A minibinder against a GNAT-family acetyltransferase from Halobacillus

The binder covered a surface of a GNAT-family acetyltransferase from Halobacillus formed by several beta strands, a proline-containing loop and the adjoining helices. This surface mixed aromatic and aliphatic side chains with charged groups and exposed backbone. Structures were modelled rather than measured, and computation alone decided whether a change strengthened, weakened or maintained binding.

Target sequence: MNLFKISPAKLHVADSILRLQFLSYQVEAAIVGFPDLPPCEDTVTSIMESGETFIGAYIGADLVGAISYKIEDNYIDIYRLMVHPEHFRKGIGQSLLRNVIGTYPSKHSYVFTGSENTPAINLYTSHGFHPTHEKEVTPGMFLTRLERSTSEAN

Starting binder sequence: MTALEKIKDPELRRRVREALEYILRVALQGMDGPTKPEPPSEFNFGLSRSELHRIMEELVEENPEEYKGVDLRDAEAIMNFLMFQ

Modelled complex:
Amino acid sequence: MNLFKISPAKLHVADSILRLQFLSYQVEAAIVGFPDLPPCEDTVTSIMESGETFIGAYIGADLVGAISYKIEDNYIDIYRLMVHPEHFRKGIGQSLLRNVIGTYPSKHSYVFTGSENTPAINLYTSHGFHPTHEKEVTPGMFLTRLERSTSEAN
Amino acid sequence: MTALEKIKDPELRRRVREALEYILRVALQGMDGPTKPEPPSEFNFGLSRSELHRIMEELVEENPEEYKGVDLRDAEAIMNFLMFQ
């Protein structure tokens, strides 16, 4: 598996991201109890215009994972973390997360995920993230913010 | 012209406004606030993340006292979770 910074401004890249996102969302929707949740509103154009930075994980020519983020002041704002369902438990999500936080060792980071997405919460907490707050966003459905502070004792 | 006003279909414009006002209120107060908002019937409108985010910003600017103290970062995360994840 190889990690690359990929440009969502290129049509074929945005298309591959959208396809990966669709597959990843079906699994996430089942985890959080909304298996009939409609497909995301993203389009190829919306990904091209997102303003997010993407790191893609590849096996050969196949995009099998991606992480996206924005940099704001002293924070990495993680927007997306997607793994192809056929490639679960291969350390793809971990590799993507480590790549991003390791690229910016002096920056804090935060992420939001569904509170019932235990695999994602475990991944973040095993990398120094901790929950800071939770909100009920629709009846019975909760979103958790997790934050990671940099180590200053260098 | 606001990003919401660029939506030509009045019914679509109303549904988008309703959904984003819901998200802003949940971001501000959660479901346990003094005014418990009613979830809209749908969250799919065929609009981009950037278009929807701009509309949320404009809604806050339009009624700043209603949304005083709202964290737009939380609102964006809720939008992404309900509409794009």

The starting binder, with 85 residues, served as the initial baseline. Each variant was made from the baseline and compared with it, and replaced it only by ranking better.

The G46P variant ranked better and became the baseline. Gly46, in the binder loop preceding helix 2, had made a backbone hydrogen bond to target Glu41. Proline had no persistent contact, and binder Asn44 also lost its packing on Glu41. The contacts did not explain the gain, although proline restricts the backbone and may have steadied the loop.

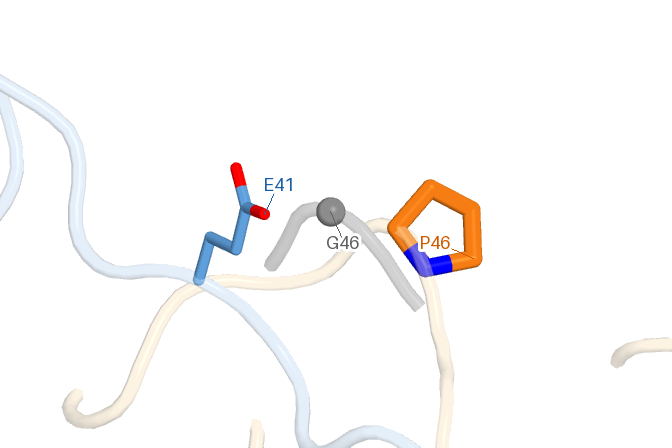
G46P beside target Glu41, with the old side chain in gray, the new one in orange and target residues in blue. These views use one predicted model apiece and draw its polar contacts as dashes; the text goes by what most predictions agree on, which may be fewer bonds.

D74L, in helix 3, ranked better and was carried forward. Aspartate had lain against target Phe112 while forming a salt bridge with target Arg145. Leucine kept the packing and gave up the bridge, suggesting that a nonpolar neighbor for the aromatic ring was worth more than the charge pair. Elsewhere, binder Ser50 gained hydrogen bonds to target Ser46, and binder Val26 shifted from target Val137 to Lys135.

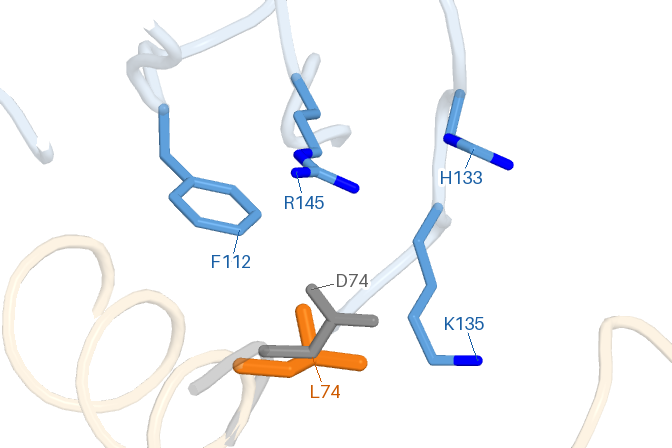
D74L with target Phe112, His133, Lys135 and Arg145.

Together, N44E, L47K and L82E ranked far worse, and the complex could not be modelled reliably. In the binder loop, Asn44 had rested on target Pro39, while Leu47 only grazed target Cys40 and Glu41. Leu82, in helix 3, had packed against target Val137, Thr138 and Met141. Placing a charge on that largely nonpolar patch was a plausible cause, but the changes were not separated.

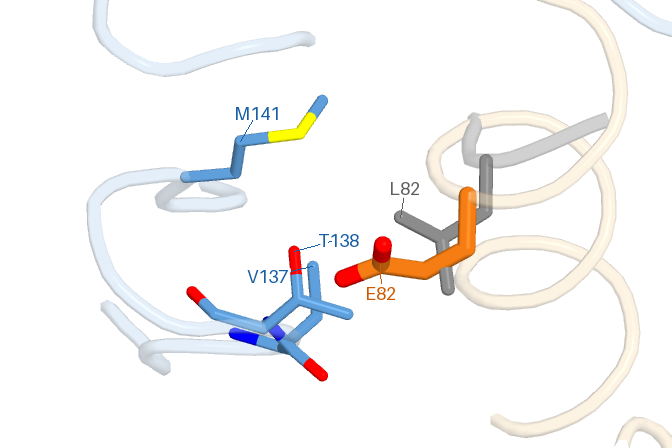
L82E, superimposed on the baseline pose, with target Val137, Thr138 and Met141.

The combination of F45I, L47Y and E76V was expected to hurt binding greatly. In the loop, Ile45 lost the packing that phenylalanine had made on target Cys40, and Tyr47 remained peripheral. In helix 3, Val76 scarcely reached target Tyr79 and could not reproduce the hydrogen bond that glutamate had made to it. Either loss could have contributed.

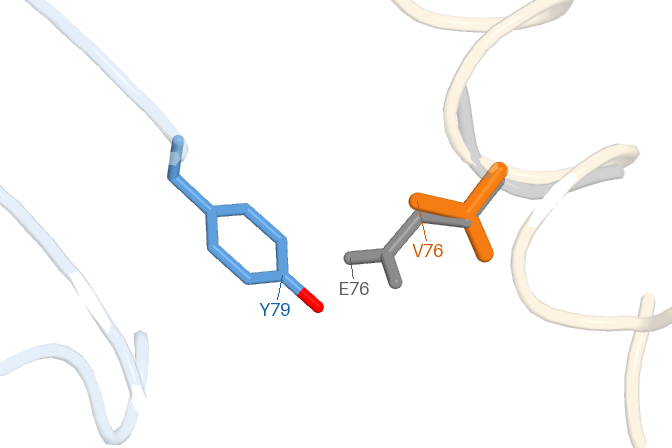
E76V with target Tyr79.

A variant carrying R49N, L74M and A77D ranked far worse and yielded no dependable binding pose. Binder Arg49, in helix 2, had formed a salt bridge with target Asp42, while binder Leu74 and Ala77 had both lain against target Phe112. Removing the bridge and placing a carboxylate beside the aromatic ring were both plausible penalties, though their shares were unknown.

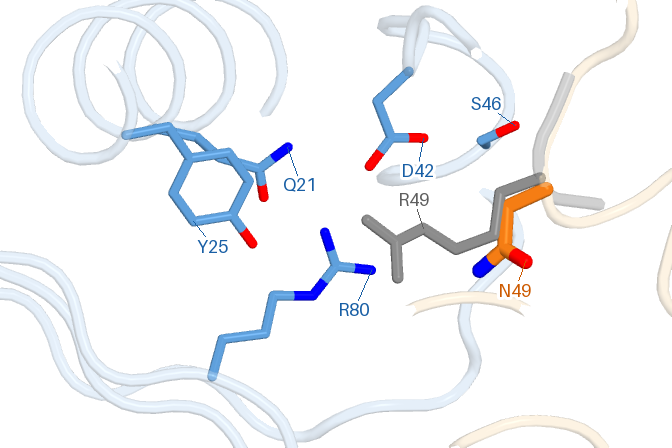
R49N, overlaid on the baseline pose, with target Gln21, Tyr25, Asp42, Ser46 and Arg80.

L82Q on its own ranked far worse. Glutamine retained none of leucine's contacts with target Val137, Thr138 and Met141, and hydrogen bonds from binder Ser50 and Arg73 disappeared elsewhere. Even an uncharged polar side chain thus appeared unsuited to this patch, probably because burying an amide without hydrogen-bond partners is costly.

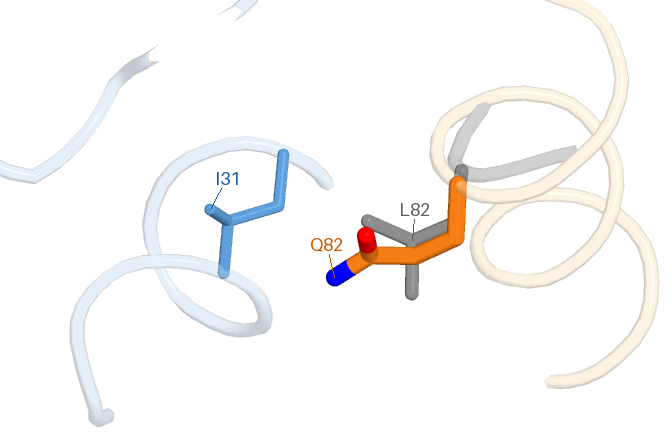
L82Q near target Ile31, with the baseline binder superimposed on the variant's pose.

Combining F43L, L82I and M83I gave a variant that ranked worse. Loop residue 43 lost its contact with target Thr138, and Ile82 reached only target Met141. At the end of helix 3, Met83 had packed on target Cys40 and shared a backbone hydrogen bond with it, whereas isoleucine did neither. All the changes preserved nonpolar character, which pointed to a poorer fit of shape at one or more positions.

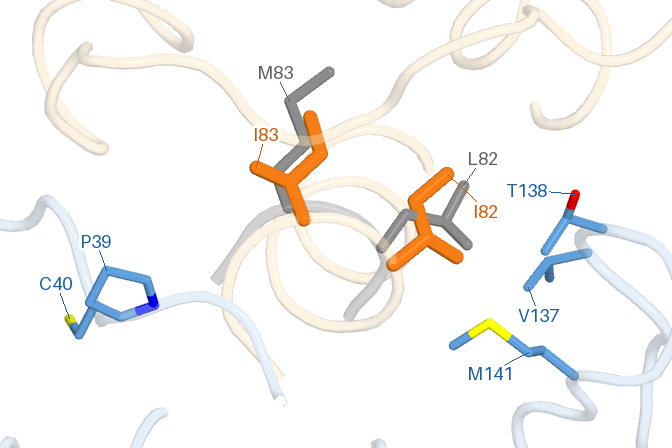
L82I and M83I with target Pro39, Cys40, Val137, Thr138 and Met141.

With L82V the ranking was essentially unchanged, and leucine was retained. Valine still packed on target Met141 but no longer reached Val137 or Thr138. Set against the glutamine result, this suggested that aliphatic character mattered more here than leucine's full reach.

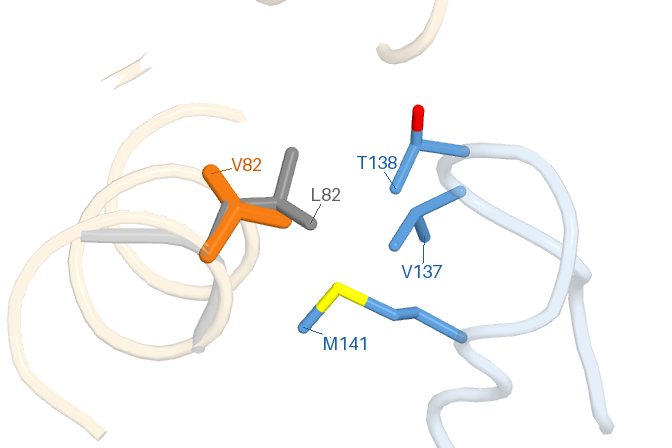
L82V with target Val137, Thr138 and Met141.

Y22F, L74F and M83L together ranked far worse. In helix 1, Phe22 stayed on target Thr138 but lacked the hydroxyl that had bonded to the backbone of target Val137. Leu83 lost the packing and backbone bond to target Cys40. Phe74 extended its contacts beyond target Phe112 to Lys135 and Leu143, but that broader packing did not rescue the combination, and no single change could be blamed.

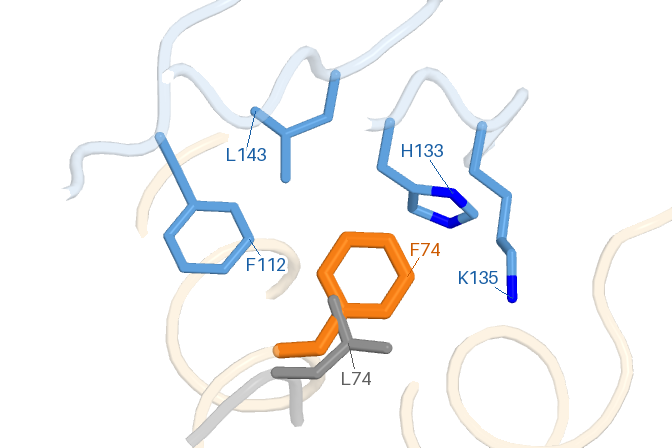
L74F with target Phe112, His133, Lys135 and Leu143.

Y22Q was expected to make little difference and was not adopted. Glutamine lost both the hydrogen bond to target Val137 and the packing on target Thr138. Binder Pro39 and Pro40 picked up contacts with Thr138, possibly in compensation. The tyrosine appeared dispensable, making its lost hydroxyl an unlikely sole explanation for the preceding variant.

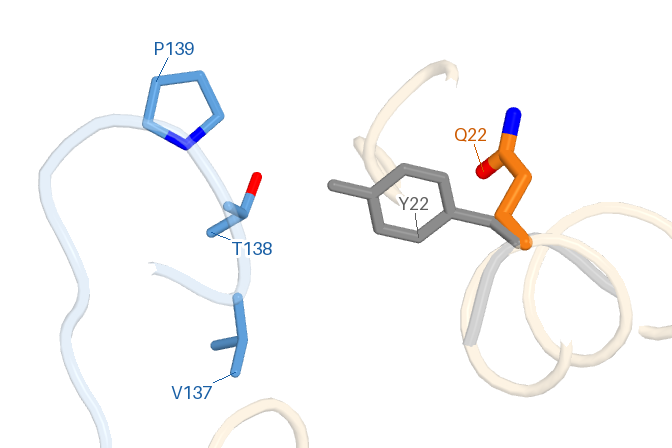
Y22Q with target Val137, Thr138 and Pro139.

The single change F84A ranked far worse. Phe84, just beyond helix 3, had spread across target Cys40, Glu41 and Asp42. Alanine left that loop and touched target Tyr25 instead, while binder Ser50 lost its hydrogen bonds to target Ser46. The broad ring probably helped to seat the binder on the target loop in a way that a methyl group could not.

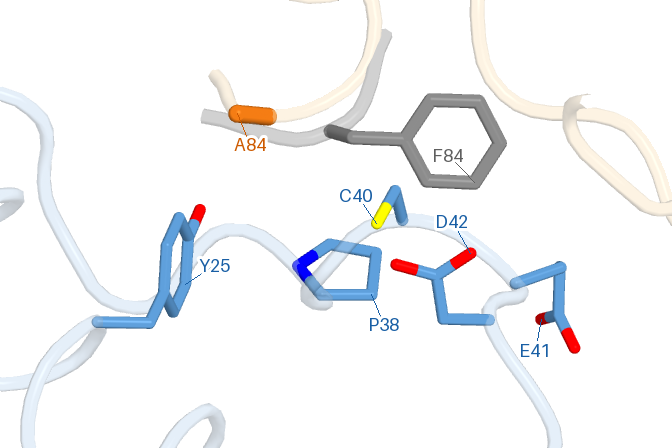
F84A with target Tyr25, Pro38, Cys40, Glu41 and Asp42.

V26W, in helix 1, was expected to hurt considerably. Valine had packed on target Lys135 and made a backbone hydrogen bond to it. Tryptophan instead lay against target Glu136 and Val137, bonding to the backbone of the latter, and binder Ser50 lost its contacts with target Ser46. The bulky ring may have gained its local contacts by displacing the binder from the other side of the site.

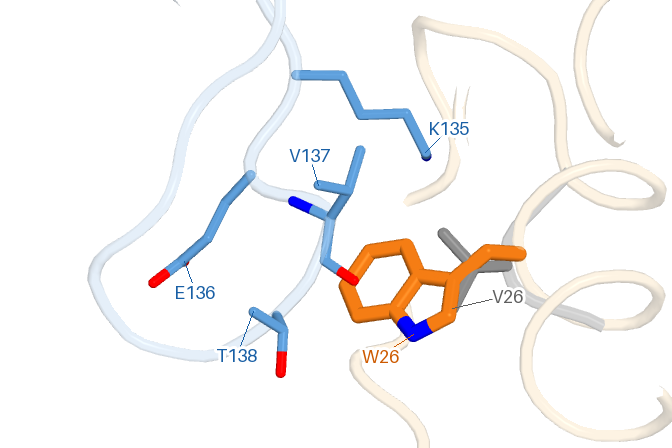
V26W with target Lys135, Glu136, Val137 and Thr138.

Introducing N44V, F45R and F84V at once produced a variant that ranked far worse. Val44 lost contact with target Pro39, Arg45 left target Cys40 and only brushed Leu37 and Pro38, and Val84 reached Cys40 alone. Coverage of the target loop thinned at each position. The result agreed with a need for a large residue at binder position 84, without isolating that effect.

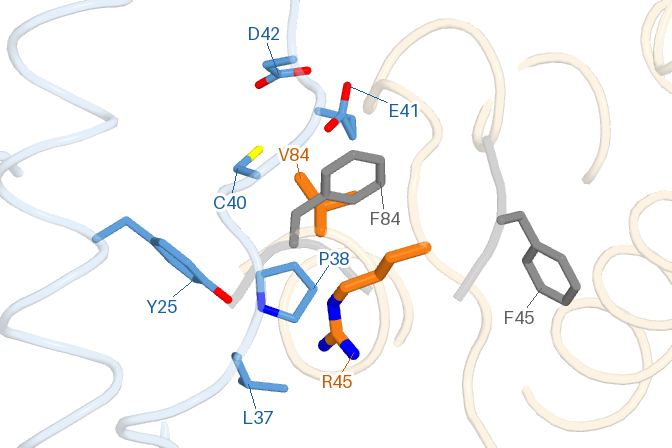
F84V and F45R with target Tyr25, Leu37, Pro38, Cys40, Glu41 and Asp42.

Y22S ranked about level with the baseline, which stayed in place. Serine made no lasting contact, forfeiting tyrosine's interactions with target Val137 and Thr138, while binder Val26 gained packing on Val137 and binder Asp32 bonded to target His133. As with glutamine, nearby residues seemed able to make up for the missing ring.

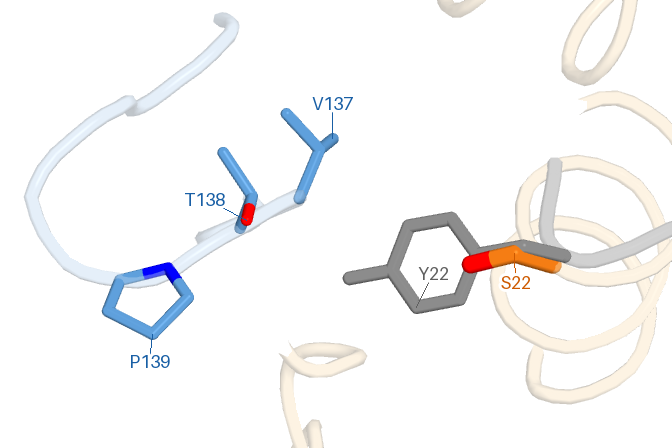
Y22S with target Val137, Thr138 and Pro139.

F81L, in helix 3, left the ranking about the same and was not kept. Phenylalanine had occupied a nonpolar patch formed by target Gly114, Val137, Met141, Phe142 and Leu143. Leucine retained Gly114, Met141 and Leu143, suggesting that covering this part of the patch sufficed and that an aromatic ring was not essential.

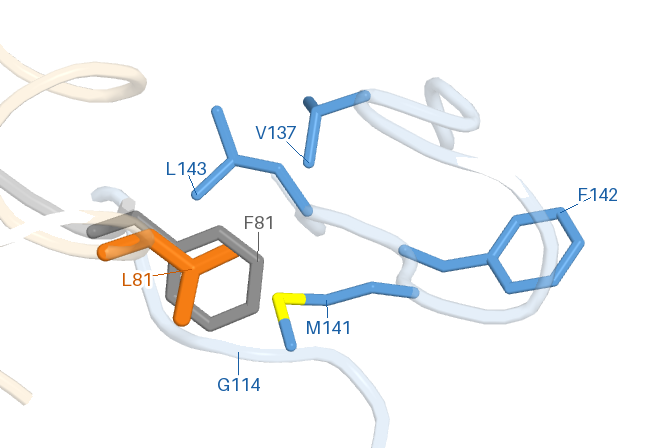
F81L with target Gly114, Val137, Met141, Phe142 and Leu143.

The variant with F43Y, L52F and M83Y ranked worse. Tyr83 preserved the packing and backbone bond to target Cys40, and Phe52, in helix 2, packed on that cysteine where leucine had hardly reached it. Tyr43, however, left target Thr138, and binder Arg73 lost its hydrogen bond to target Tyr79. These losses, or crowding of rings around Cys40, might have accounted for the decline.

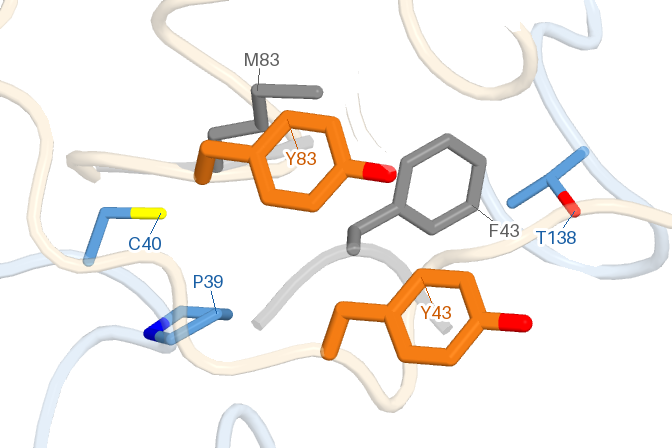
M83Y and F43Y with target Pro39, Cys40 and Thr138.

R73F ranked far worse, with no trustworthy model of the complex. Binder Arg73, in helix 3, had formed a salt bridge with target Asp77, hydrogen-bonded to target Tyr79 and packed against both and against target Phe112. Phenylalanine could offer packing but neither polar interaction, so arginine's pairing of a long stem with a charged tip was probably what this site required.

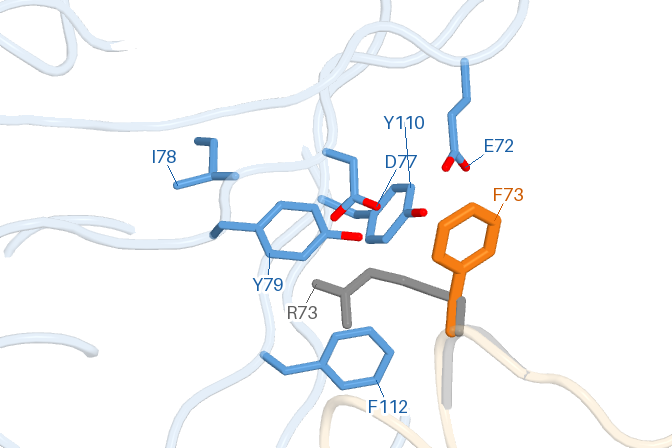
R73F, placed on the baseline pose, with target Glu72, Asp77, Ile78, Tyr79, Tyr110 and Phe112.

Together, P37L, K68E and Q85P ranked better and became the baseline. Binder loop positions 37 and 68 had no sustained target contact before or after. At the C terminus, glutamine had only skimmed target Tyr25 and Pro38, whereas proline packed against target Tyr25, Phe34 and Pro39. Binder Gln29, Met31 and Asp32 also gained contacts with target Lys135, Arg145 and His133, respectively. Proline's fit among the rings offered one explanation, but indirect effects of the other changes could not be excluded.

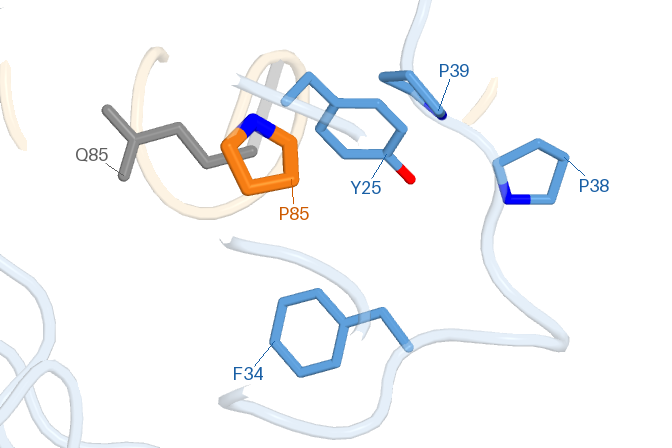
Q85P with target Tyr25, Phe34, Pro38 and Pro39.

L82Y was expected to hurt markedly. Tyrosine packed on target Val137 and Thr138 and hydrogen-bonded to the latter, but lost target Met141, which both leucine and valine had reached. Binder Tyr22 and Phe43 also lost their packing on Thr138. The larger, more polar side chain probably fitted poorly and displaced its neighbors.

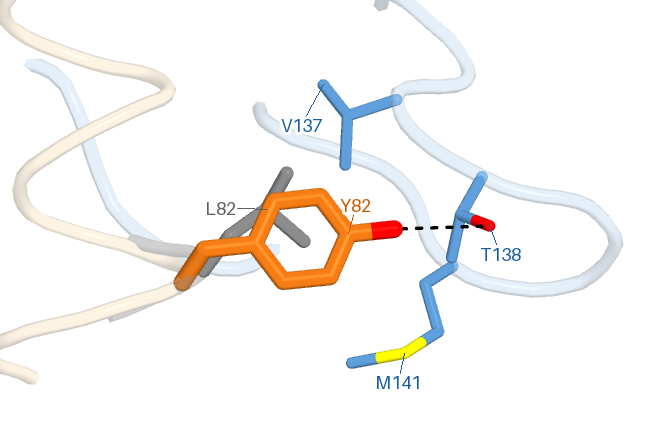
L82Y with target Val137, Thr138 and Met141.

The best design overall carried G46P, D74L, P37L, K68E and Q85P. It ranked far better than the starting binder, and its interface was predicted with confidence.

Final binder sequence: MTALEKIKDPELRRRVREALEYILRVALQGMDGPTKLEPPSEFNFPLSRSELHRIMEELVEENPEEYEGVDLRLAEAIMNFLMFP

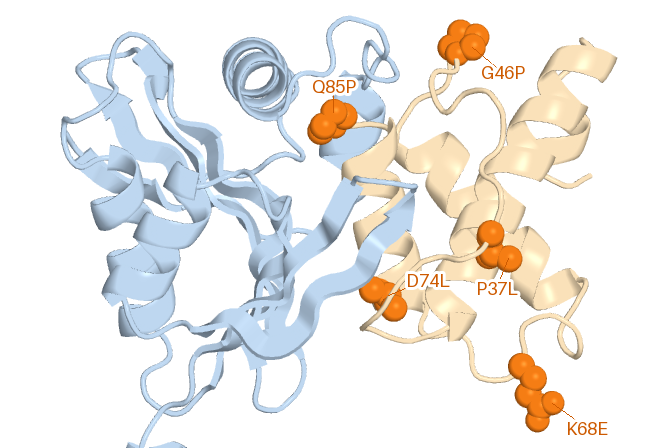
The final complex, with the target in pale blue, the binder in pale orange and the side chains that differ from the start as orange spheres.

For this target, the predictions favored a binder that used helix 3 to cover the strands and the residues just beyond it to cover the Cys40 loop. The clearest preferences were for arginine at binder position 73 facing target Asp77 and Tyr79, leucine rather than aspartate at 74 against target Phe112, leucine or valine at 82 against target Met141, and a broad side chain such as phenylalanine at 84. Proline was favored at binder position 46. Position 81 accepted phenylalanine or leucine, and position 22 tolerated smaller polar residues. Support for binder Phe43, Phe45, Arg49, Glu76, Ala77, Met83 and Pro85 came from combined changes and was less certain.

The predictions disfavored polar or bulky aromatic residues at binder position 82, tryptophan at 26, trimming position 84 to alanine, and replacing the charge at 73 with a nonpolar ring. A new hydrogen bond was not expected to help when it came at the expense of the surrounding fit.